Mutating a minibinder against an NmrA-like protein

A phenylalanine projected from a glycine-rich loop in the middle of the binding site, with an exposed β-strand and several helices around it. The target was an NmrA-like domain-containing protein from Sphingopyxis lindanitolerans, possibly a single domain of it, and the binder was a 63-residue miniprotein. All structures were computed, and each mutation's effect was read from a prediction, with nothing measured.

Target: MGLGHIHILQGGFIDFMRPGSPLVDYDKGTAAFWGTGDEAFEVTTIEDTARMTARVALDRDVKSGKFAFAGDRISLNRSLDIAENLCGRPFSRQSLGSEADLCAAMDSSDPQTRLFYAYQLYMMNGQTALDKLQNDRYPDIELTRFEDFVQALLG

Starting binder: MRFFFQIVLRRDDDAEIYRVVSGLSFEDDDEDPEPIDPVFIINAKKREVRVIFPDGSERVVPF

In silico complex, binder last:
């Protein structure tokens, strides 16, 4: 019988907000998103999630249950402010609509697209919010902040 | 009811390989979420994670 289950809670992946992602066109300087863009949510890089998850898997002192961590807590508008500063150019920002408009778009979408919209919906309405973060559990792992991630990509 | 971006890690005593997926699921759901994010293959012996993306590309992350 196993040691039980650990629920690794890492927030959204920072990586989907990188240059070339569907939400932000760095070449045209445009971004499109649902809602106001001011809703804050926790994010972590895929690379840091890989490291933290692997360390937890081998850590016999971590109990079954929730294990949360996050590299940053940002909003889409804050992420775009950072991108504009680092790129030295403004981005035009277009709201695709309200939460209700997003729900309607989900209803008429294929399953994969519905899941992507569900990610955005639950981030914007706060249902994925984290607490009791274990960021300092492994002192040799420094979780990446959003600004540092984008700076490295643009470097 | 809460939802989380999560990985459900099913530890088995001293397993050398873990295969886990990431995604959105209910707070206390012990089943794997729908795999839309990368798959993580944790190799305890090599101390590496192989990250496999939906397009088949891979990245190795030491830990």
């Amino acid at each position: 019988m196993g040691l039980g289950h650990i629920h690794i809670l890492q927030g959204g992946f920072i990586d989907f907000m990188r240059p070339g992602s569907p939400l932000v066109d760095y070449d045209k300087g445009t971004a499109a998103f649902w809602g106001t863009g001011d809703e804050a949510f926790e994010v972590t890089t895929i690379e840091d999630t890989a490291r933290m998850t692997a360390r937890v898997a081998l850590d016999r002192d971590v109990k079954s249950g929730k294990f949360a961590f996050a590299g940053d807590r940002i909003s889409l508008n804050r992420s775009l402010d950072i991108a504009e500063n680092l790129c030295g150019r403004p981005f035009s920002r277009q709201s695709l609509g309200s939460e209700a408009d997003l729900c309607a778009a989900m209803d008429s979408s294929d399953p994969q697209t519905r899941l992507f919209y569900a990610y955005q919906l639950y981030m914007m309405n706060g249902q994925t919010a984290l607490d009791k973060l274990q960021n300092d559990r492994y002192p040799d792992i420094e979780l990446t902040r959003f600004e540092d991630f984008v700076q490295a990509l643009l470097g | 009811m809460r939802f989380f971006f999560q990985i459900v890690l099913r530890r088995d005593d001293d397993a050398e390989i873990y295969r886990v997926v990431s995604g959105l699921s209910f707070e206390d759901d012990d089943e794997d979420p729908e795999p839309i994010d990368p798959v993580f293959i944790i190799n305890a012996k090599k101390r590496e994670v192989r990250v496999i993306f939906p397009d088949g590309s891979e990245r190795v992350v030491p830990f």

The binder's first strand paired with the target's around I6 and I8, while its other strands faced target F13 and the nearby helices. Each candidate was made from the parent, meaning the best design so far. Mutations always refer to the binder.

F5→L/Q6→N altered the first strand, where F5 lay against target G11, G12, Y119, M123 and T128, and Q6 hydrogen-bonded to target H7. The candidate underperformed in silico. Both new residues only grazed the target, and the backbone bond to target Q10 was gone. Leucine probably could not fill the ring's space, though asparagine's shorter reach may also have mattered.

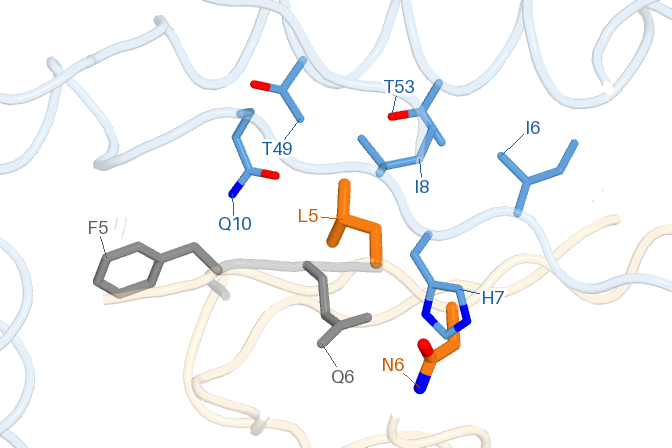
F5→L/Q6→N near target H7, I8 and Q10, with the old binder overlaid on the new pose, old side chains gray, new ones orange and target residues blue. In every panel, a dashed line is a polar contact in that particular model; the text counts only contacts that most of the models share.

D14→S/D30→E changed two loops. D14 had no stable partner, while D30 touched target H5 and hydrogen-bonded to target H7. The pair was predicted to be tolerated, without gain. S14 stayed free and E30 only brushed the histidines, suggesting that the hydrogen bond was dispensable.

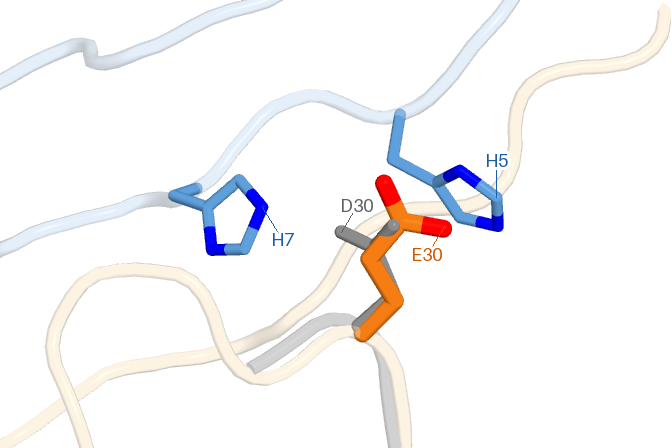
D30→E beside target H5 and H7.

In D12→S/F40→Q, loop residue D12 had scarcely reached target G2, whereas F40, on the third strand, covered target F13, I46 and A50. This candidate came out behind in the prediction. S12 made no lasting contact and Q40 kept only A50. A polar amide was probably a poor cover for that hydrophobic patch.

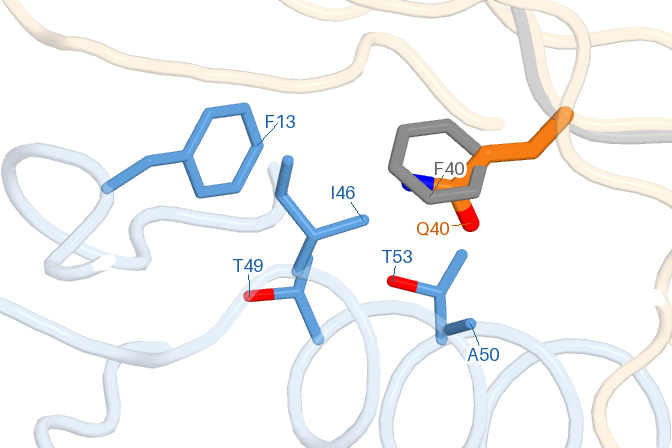
F40→Q among target F13, I46, T49, A50 and T53.

Q6→M/Y18→F replaced the glutamine bonded to target H7 and a second-strand tyrosine resting on target A57. The prediction was essentially unchanged. M6 lay against target H7 and L9, and F18 still met A57, so neither polar group seemed necessary.

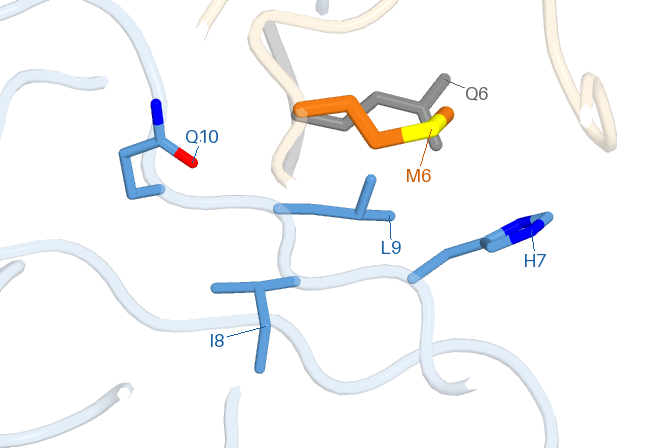
Q6→M beside target H7, I8, L9 and Q10.

M1→H/D13→W involved the N-terminus, whose backbone bonded to target Q127, and a loop aspartate salt-bridged to target R60. It finished level with the parent in silico. H1 hardly reached Q127, while W13 spread over target L3, L58 and R60. The new packing may simply have offset the lost polar contacts.

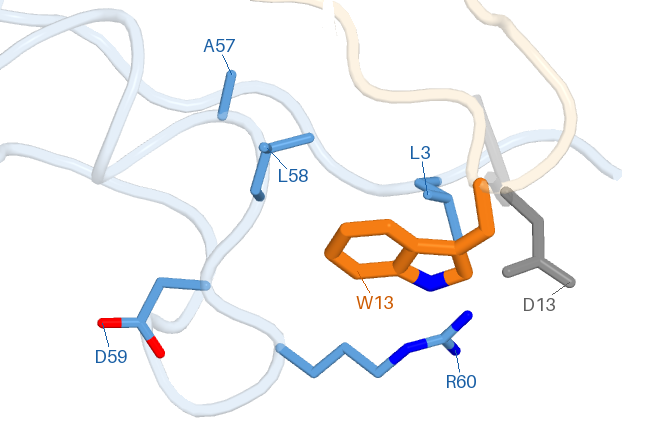
D13→W near target L3, L58 and R60.

For R10→H/V61→N, the old arginine leaned on target H5 from the first strand, and the fifth-strand valine sat against target E47, A50 and R51. The mutations were predicted to diminish binding. H10 added a hydrogen bond to H5, but N61 nearly left the helix. Losing valine's snug nonpolar fit seemed the likelier cause.

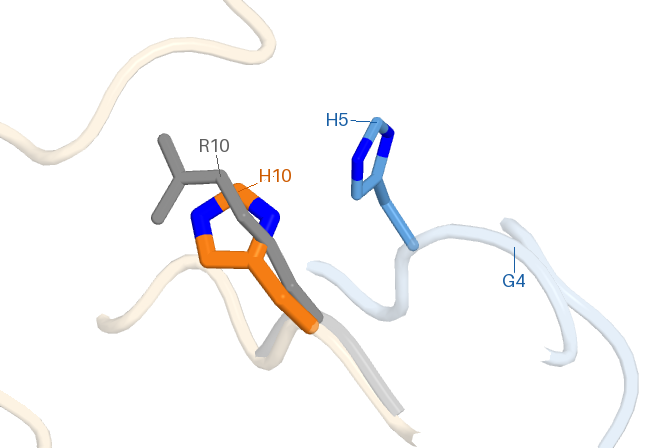
R10→H beside target G4 and H5.

F3→M/F4→K removed two rings from the start of the first strand. F3 had touched target Y122 and Q127, and F4 target L9, T128 and L130. The candidate outperformed the parent in silico and took its place. M3 retained Y122, while K4 lay along target L9 and T128 and hydrogen-bonded to the backbone of Q127 and A129, taking over from binder R2. Lysine plausibly suited this spot by offering both a nonpolar stem and an amine for exposed carbonyls. Binder D28 also gained a salt bridge to target K66, and neither mutation was tested alone.

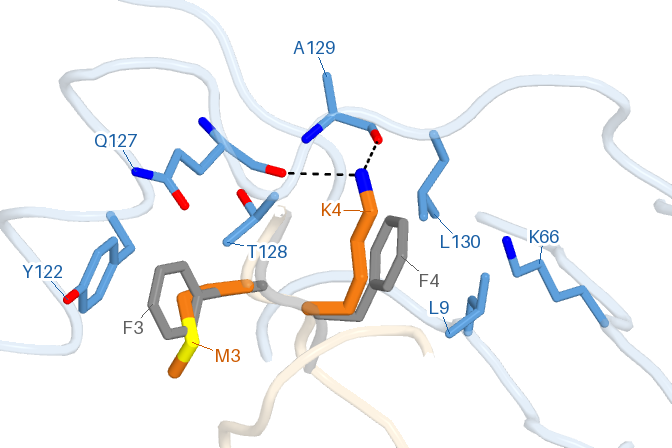
F3→M/F4→K near target L9, Y122, Q127, T128 and A129.

On this new parent, I7→M/D13→E changed a strand residue that paired with target I8 and touched T53, along with the loop aspartate, now against target L3. The model showed no real difference. M7 preserved those contacts and reached target T49, and E13 stayed on L3. Position 7 apparently had room for another aliphatic shape.

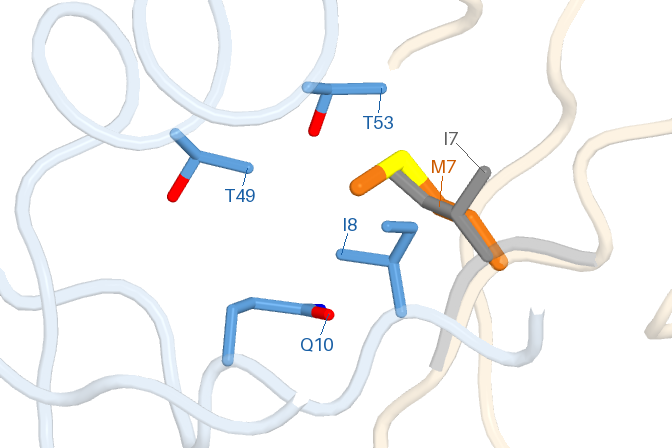
I7→M among target I8, Q10, T49 and T53.

L9→R/V61→L came next. L9 paired with the backbone of target I6 and nestled among I6, V56 and A57, while V61 met the target helix at E47, A50 and R51. The combination was predicted to be severely damaging. The binder shifted, R9 found no stable partner, and L61 lost A50. Most likely the hydrophobic pocket could not accept a charge, although the larger L61 may have contributed.

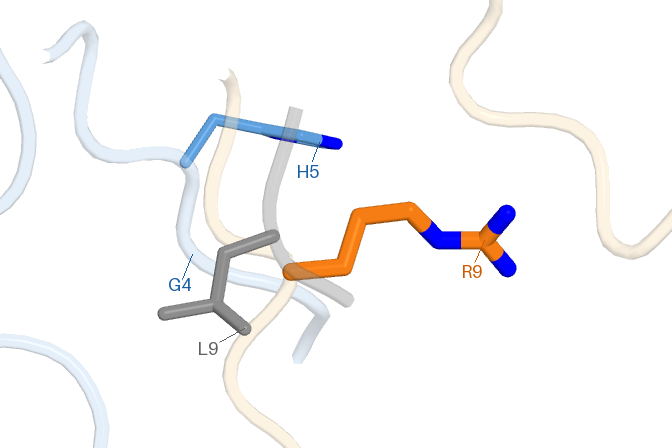
L9→R near target G4 and H5, with the old binder overlaid on the new pose.

N43→D/R59→K combined a third-strand residue that had no regular contact with a fifth-strand arginine salt-bridged to target E47. The prediction neither favored nor penalized it. D43 remained unengaged and K59 kept the bridge, as expected when one cation replaces another.

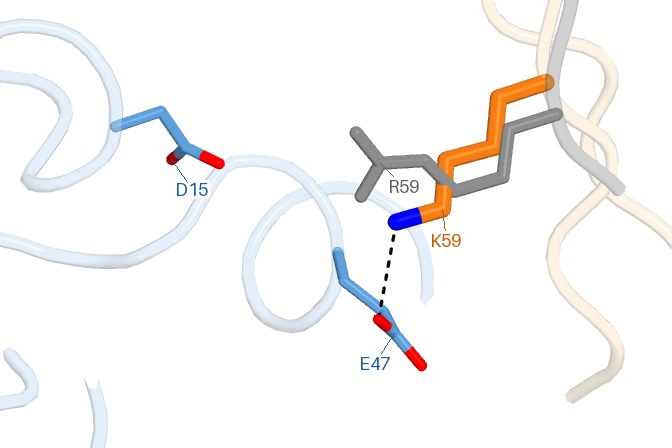
R59→K near target D15 and E47.

E27→D/F40→V shortened a loop glutamate, which bridged to target K66 and bonded through its backbone to H7, and the ring covering target F13, I46 and A50. It came out far behind in the prediction. D27 kept all its contacts, but V40 touched only A50, and binder V61 slipped off target A50 and R51. Together with the glutamine variant, this suggested that position 40 needed size as well as hydrophobicity.

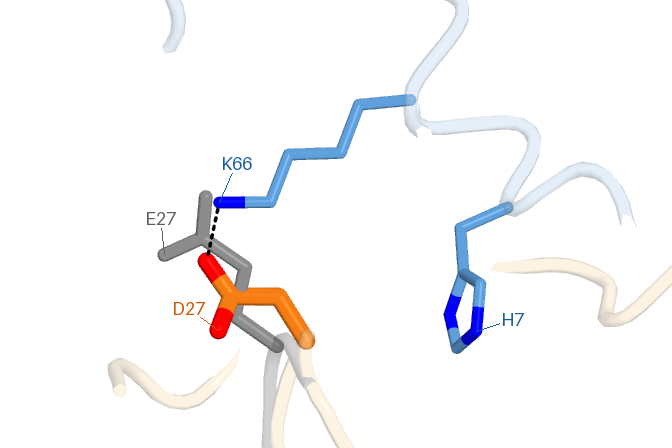
E27→D beside target H7 and K66.

E27→R/D37→E reversed the charge facing target K66 and lengthened a third-strand aspartate that touched target F16. The candidate underperformed in silico. R27 lost its contacts, E37 merely skimmed target F13 and Y119, and binder K4 lost contacts with target L9, Q127 and T128. Repulsion from K66 was a plausible cause, though the two mutations could not be separated.

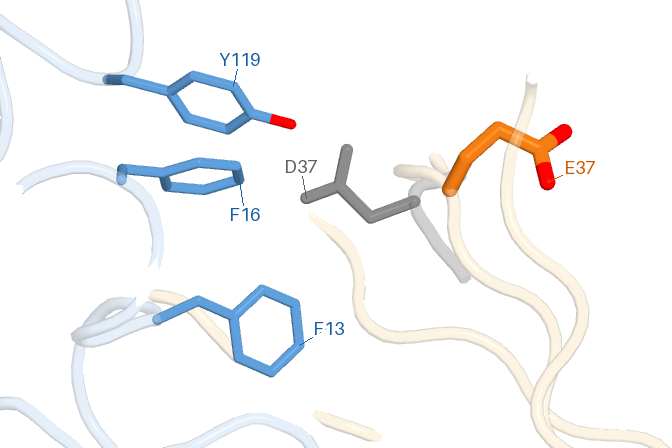
D37→E near target F13, F16 and Y119.

In Q6→R/L24→H, the glutamine had contacted target H7 and L9, and the second-strand leucine had rested on the helix bearing target A118, Y119 and Y122. Predicted binding was sharply diminished. R6 kept the H7 bond, whereas H24 held only Y119, and binder R11 lost its backbone pairing with target L3 and G4. A polar ring probably fitted that helix face poorly.

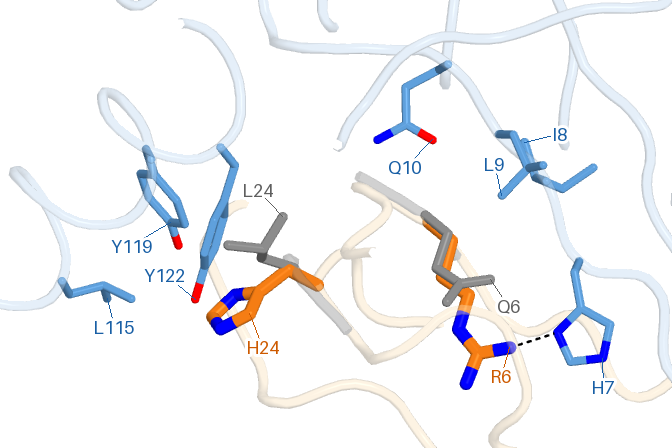
Q6→R/L24→H with target H7, L9, Y119 and Y122.

P35→F/P38→A replaced a loop proline on target L115 and a third-strand proline on target F13 and I46. Both together were predicted to be tolerated, leaving the parent in place. F35 still met L115 and A38 lost contact, so neither proline appeared essential.

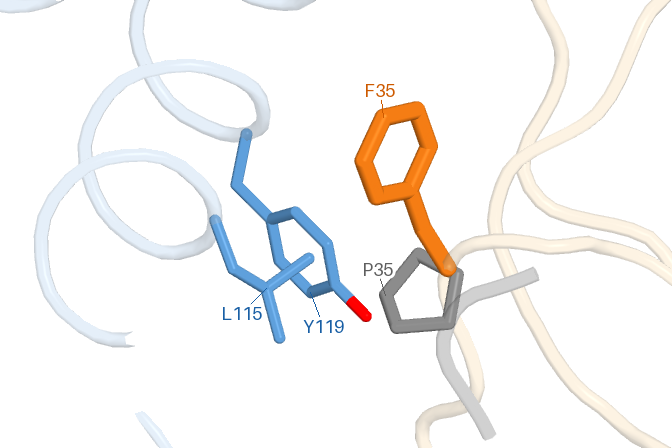
P35→F near target L115 and Y119.

M3→E/V8→T altered the methionine on target Y122 and a valine that only skirted target H5, I6 and H7. This pair came out behind in silico. T8 hydrogen-bonded to H7, and E3 left Y122 to form a salt bridge with target K66. Binder K4 meanwhile lost its packing on target L9 and T128 and its bond to Q127. The acid may have pulled the strand's tip out of place, at a cost the new bonds did not repay.

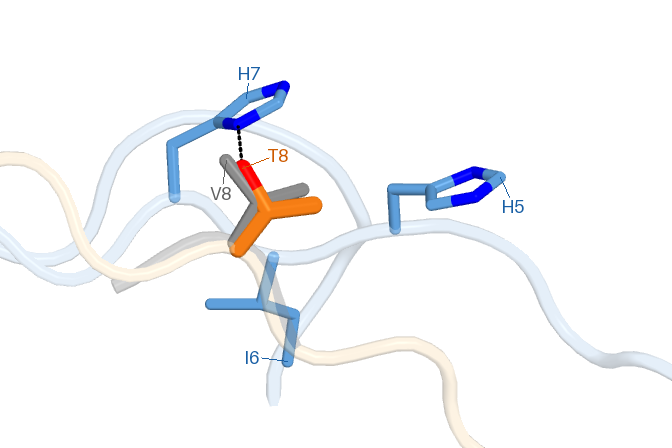
V8→T beside target H5, I6 and H7.

S22→A/P38→G trimmed residues on the second and third strands that both touched target F13, with P38 also meeting I46. The computed outcome matched the parent's. Neither replacement held a steady contact, but binder D37 picked up F13, perhaps compensating.

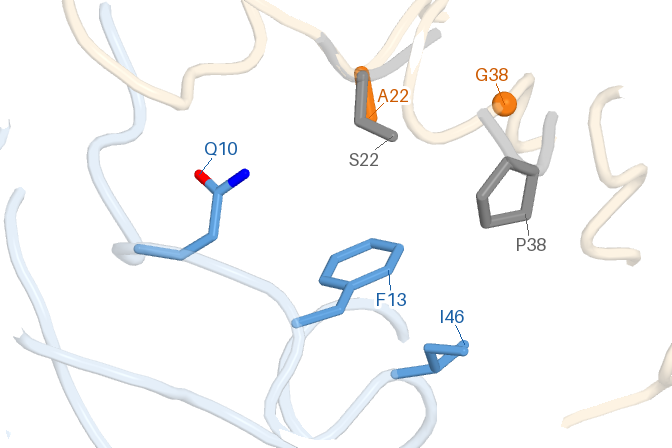
S22→A/P38→G near target Q10, F13 and I46.

L9→K/L24→Y changed the leucine among target I6, V56 and A57 and the one on target A118, Y119 and Y122. The candidate underperformed heavily in silico. The binder moved, K9 only grazed target H5, and Y24 settled on target L115 and Y119. The shift echoed the arginine variant, again implicating charge at position 9, while tyrosine's loss of A118 and Y122 echoed histidine at 24.

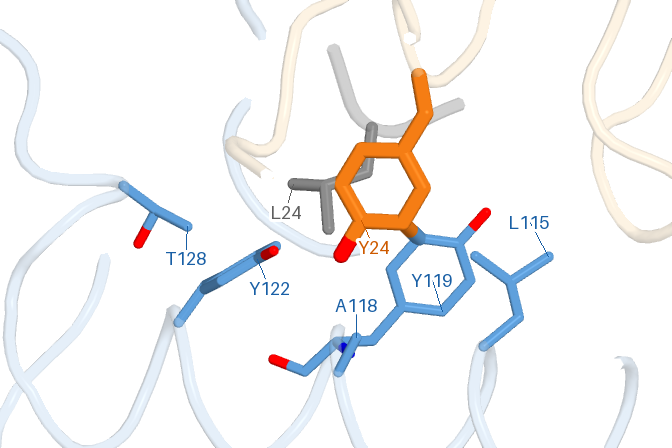
L24→Y among target L115, A118, Y119 and Y122.

D37→L/P38→A changed the aspartate against target F16 and the proline against target F13 and I46. It was predicted to be advantageous and became the parent. L37 nestled among target F13, F16 and Y119, A38 touched F13, and binder F5 regained its backbone bond to target Q10. Leucine probably suited this aromatic cluster better than either acid had. Earlier candidates that replaced P38 had brought no gain, which pointed to L37 without isolating it.

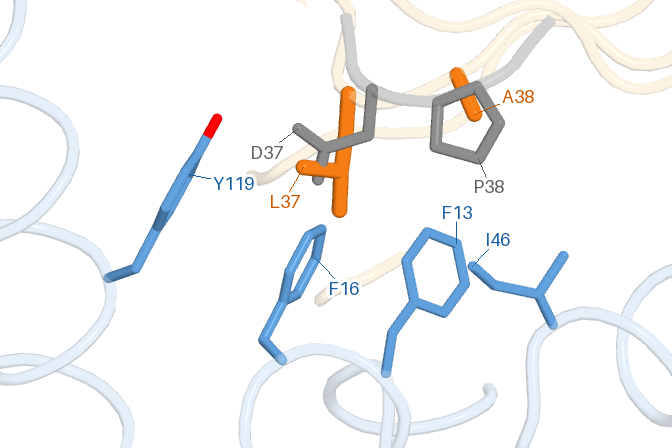
D37→L/P38→A among target F13, F16, I46 and Y119.

That candidate was the best overall. It carried F3→M/F4→K/D37→L/P38→A and came out ahead of the starting binder, with a confidently predicted interface.

Final binder: MRMKFQIVLRRDDDAEIYRVVSGLSFEDDDEDPEPILAVFIINAKKREVRVIFPDGSERVVPF

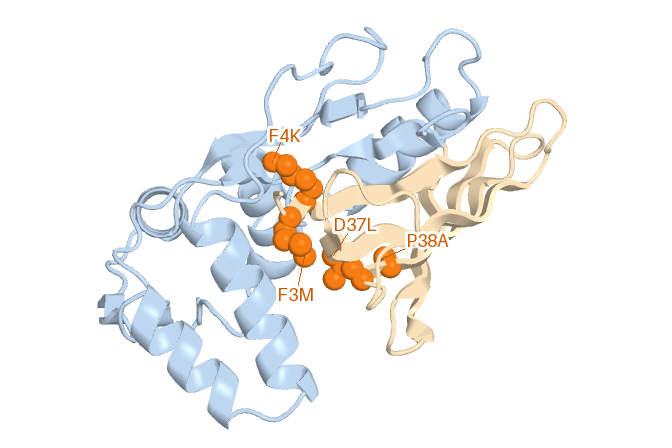
The final complex, with the target pale blue, the binder pale orange and side chains that differ from the start as orange spheres.

Because mutations came in pairs, the preferences at single positions remained inferences. The predictions favored a first strand paired along the target's exposed strand, with phenylalanine at binder position 5 against target G11, G12, Y119 and M123, and leucine at 9 in the pocket of target I6, V56 and A57. At its tip, they favored methionine at 3 on target Y122 together with lysine at 4 reaching the backbone of Q127 and A129.

Around target F13, the preferred binder had leucine at 37, alongside alanine at 38, and a large aromatic at 40. Leucine at 24 and valine at 61 covered the target helices, and an acid at 27 faced target K66. Binder positions 13, 14, 30, 35, 38 and 43 accepted the changes tried, and 7, 18 and 59 accepted similar side chains. The predictions argued against a positive charge at 9 or 27, an acid at 3, smaller residues at 5 or 40, polar rings at 24, and asparagine or leucine at 61. Extra hydrogen bonds did not rescue candidates that gave up hydrophobic packing at these core sites.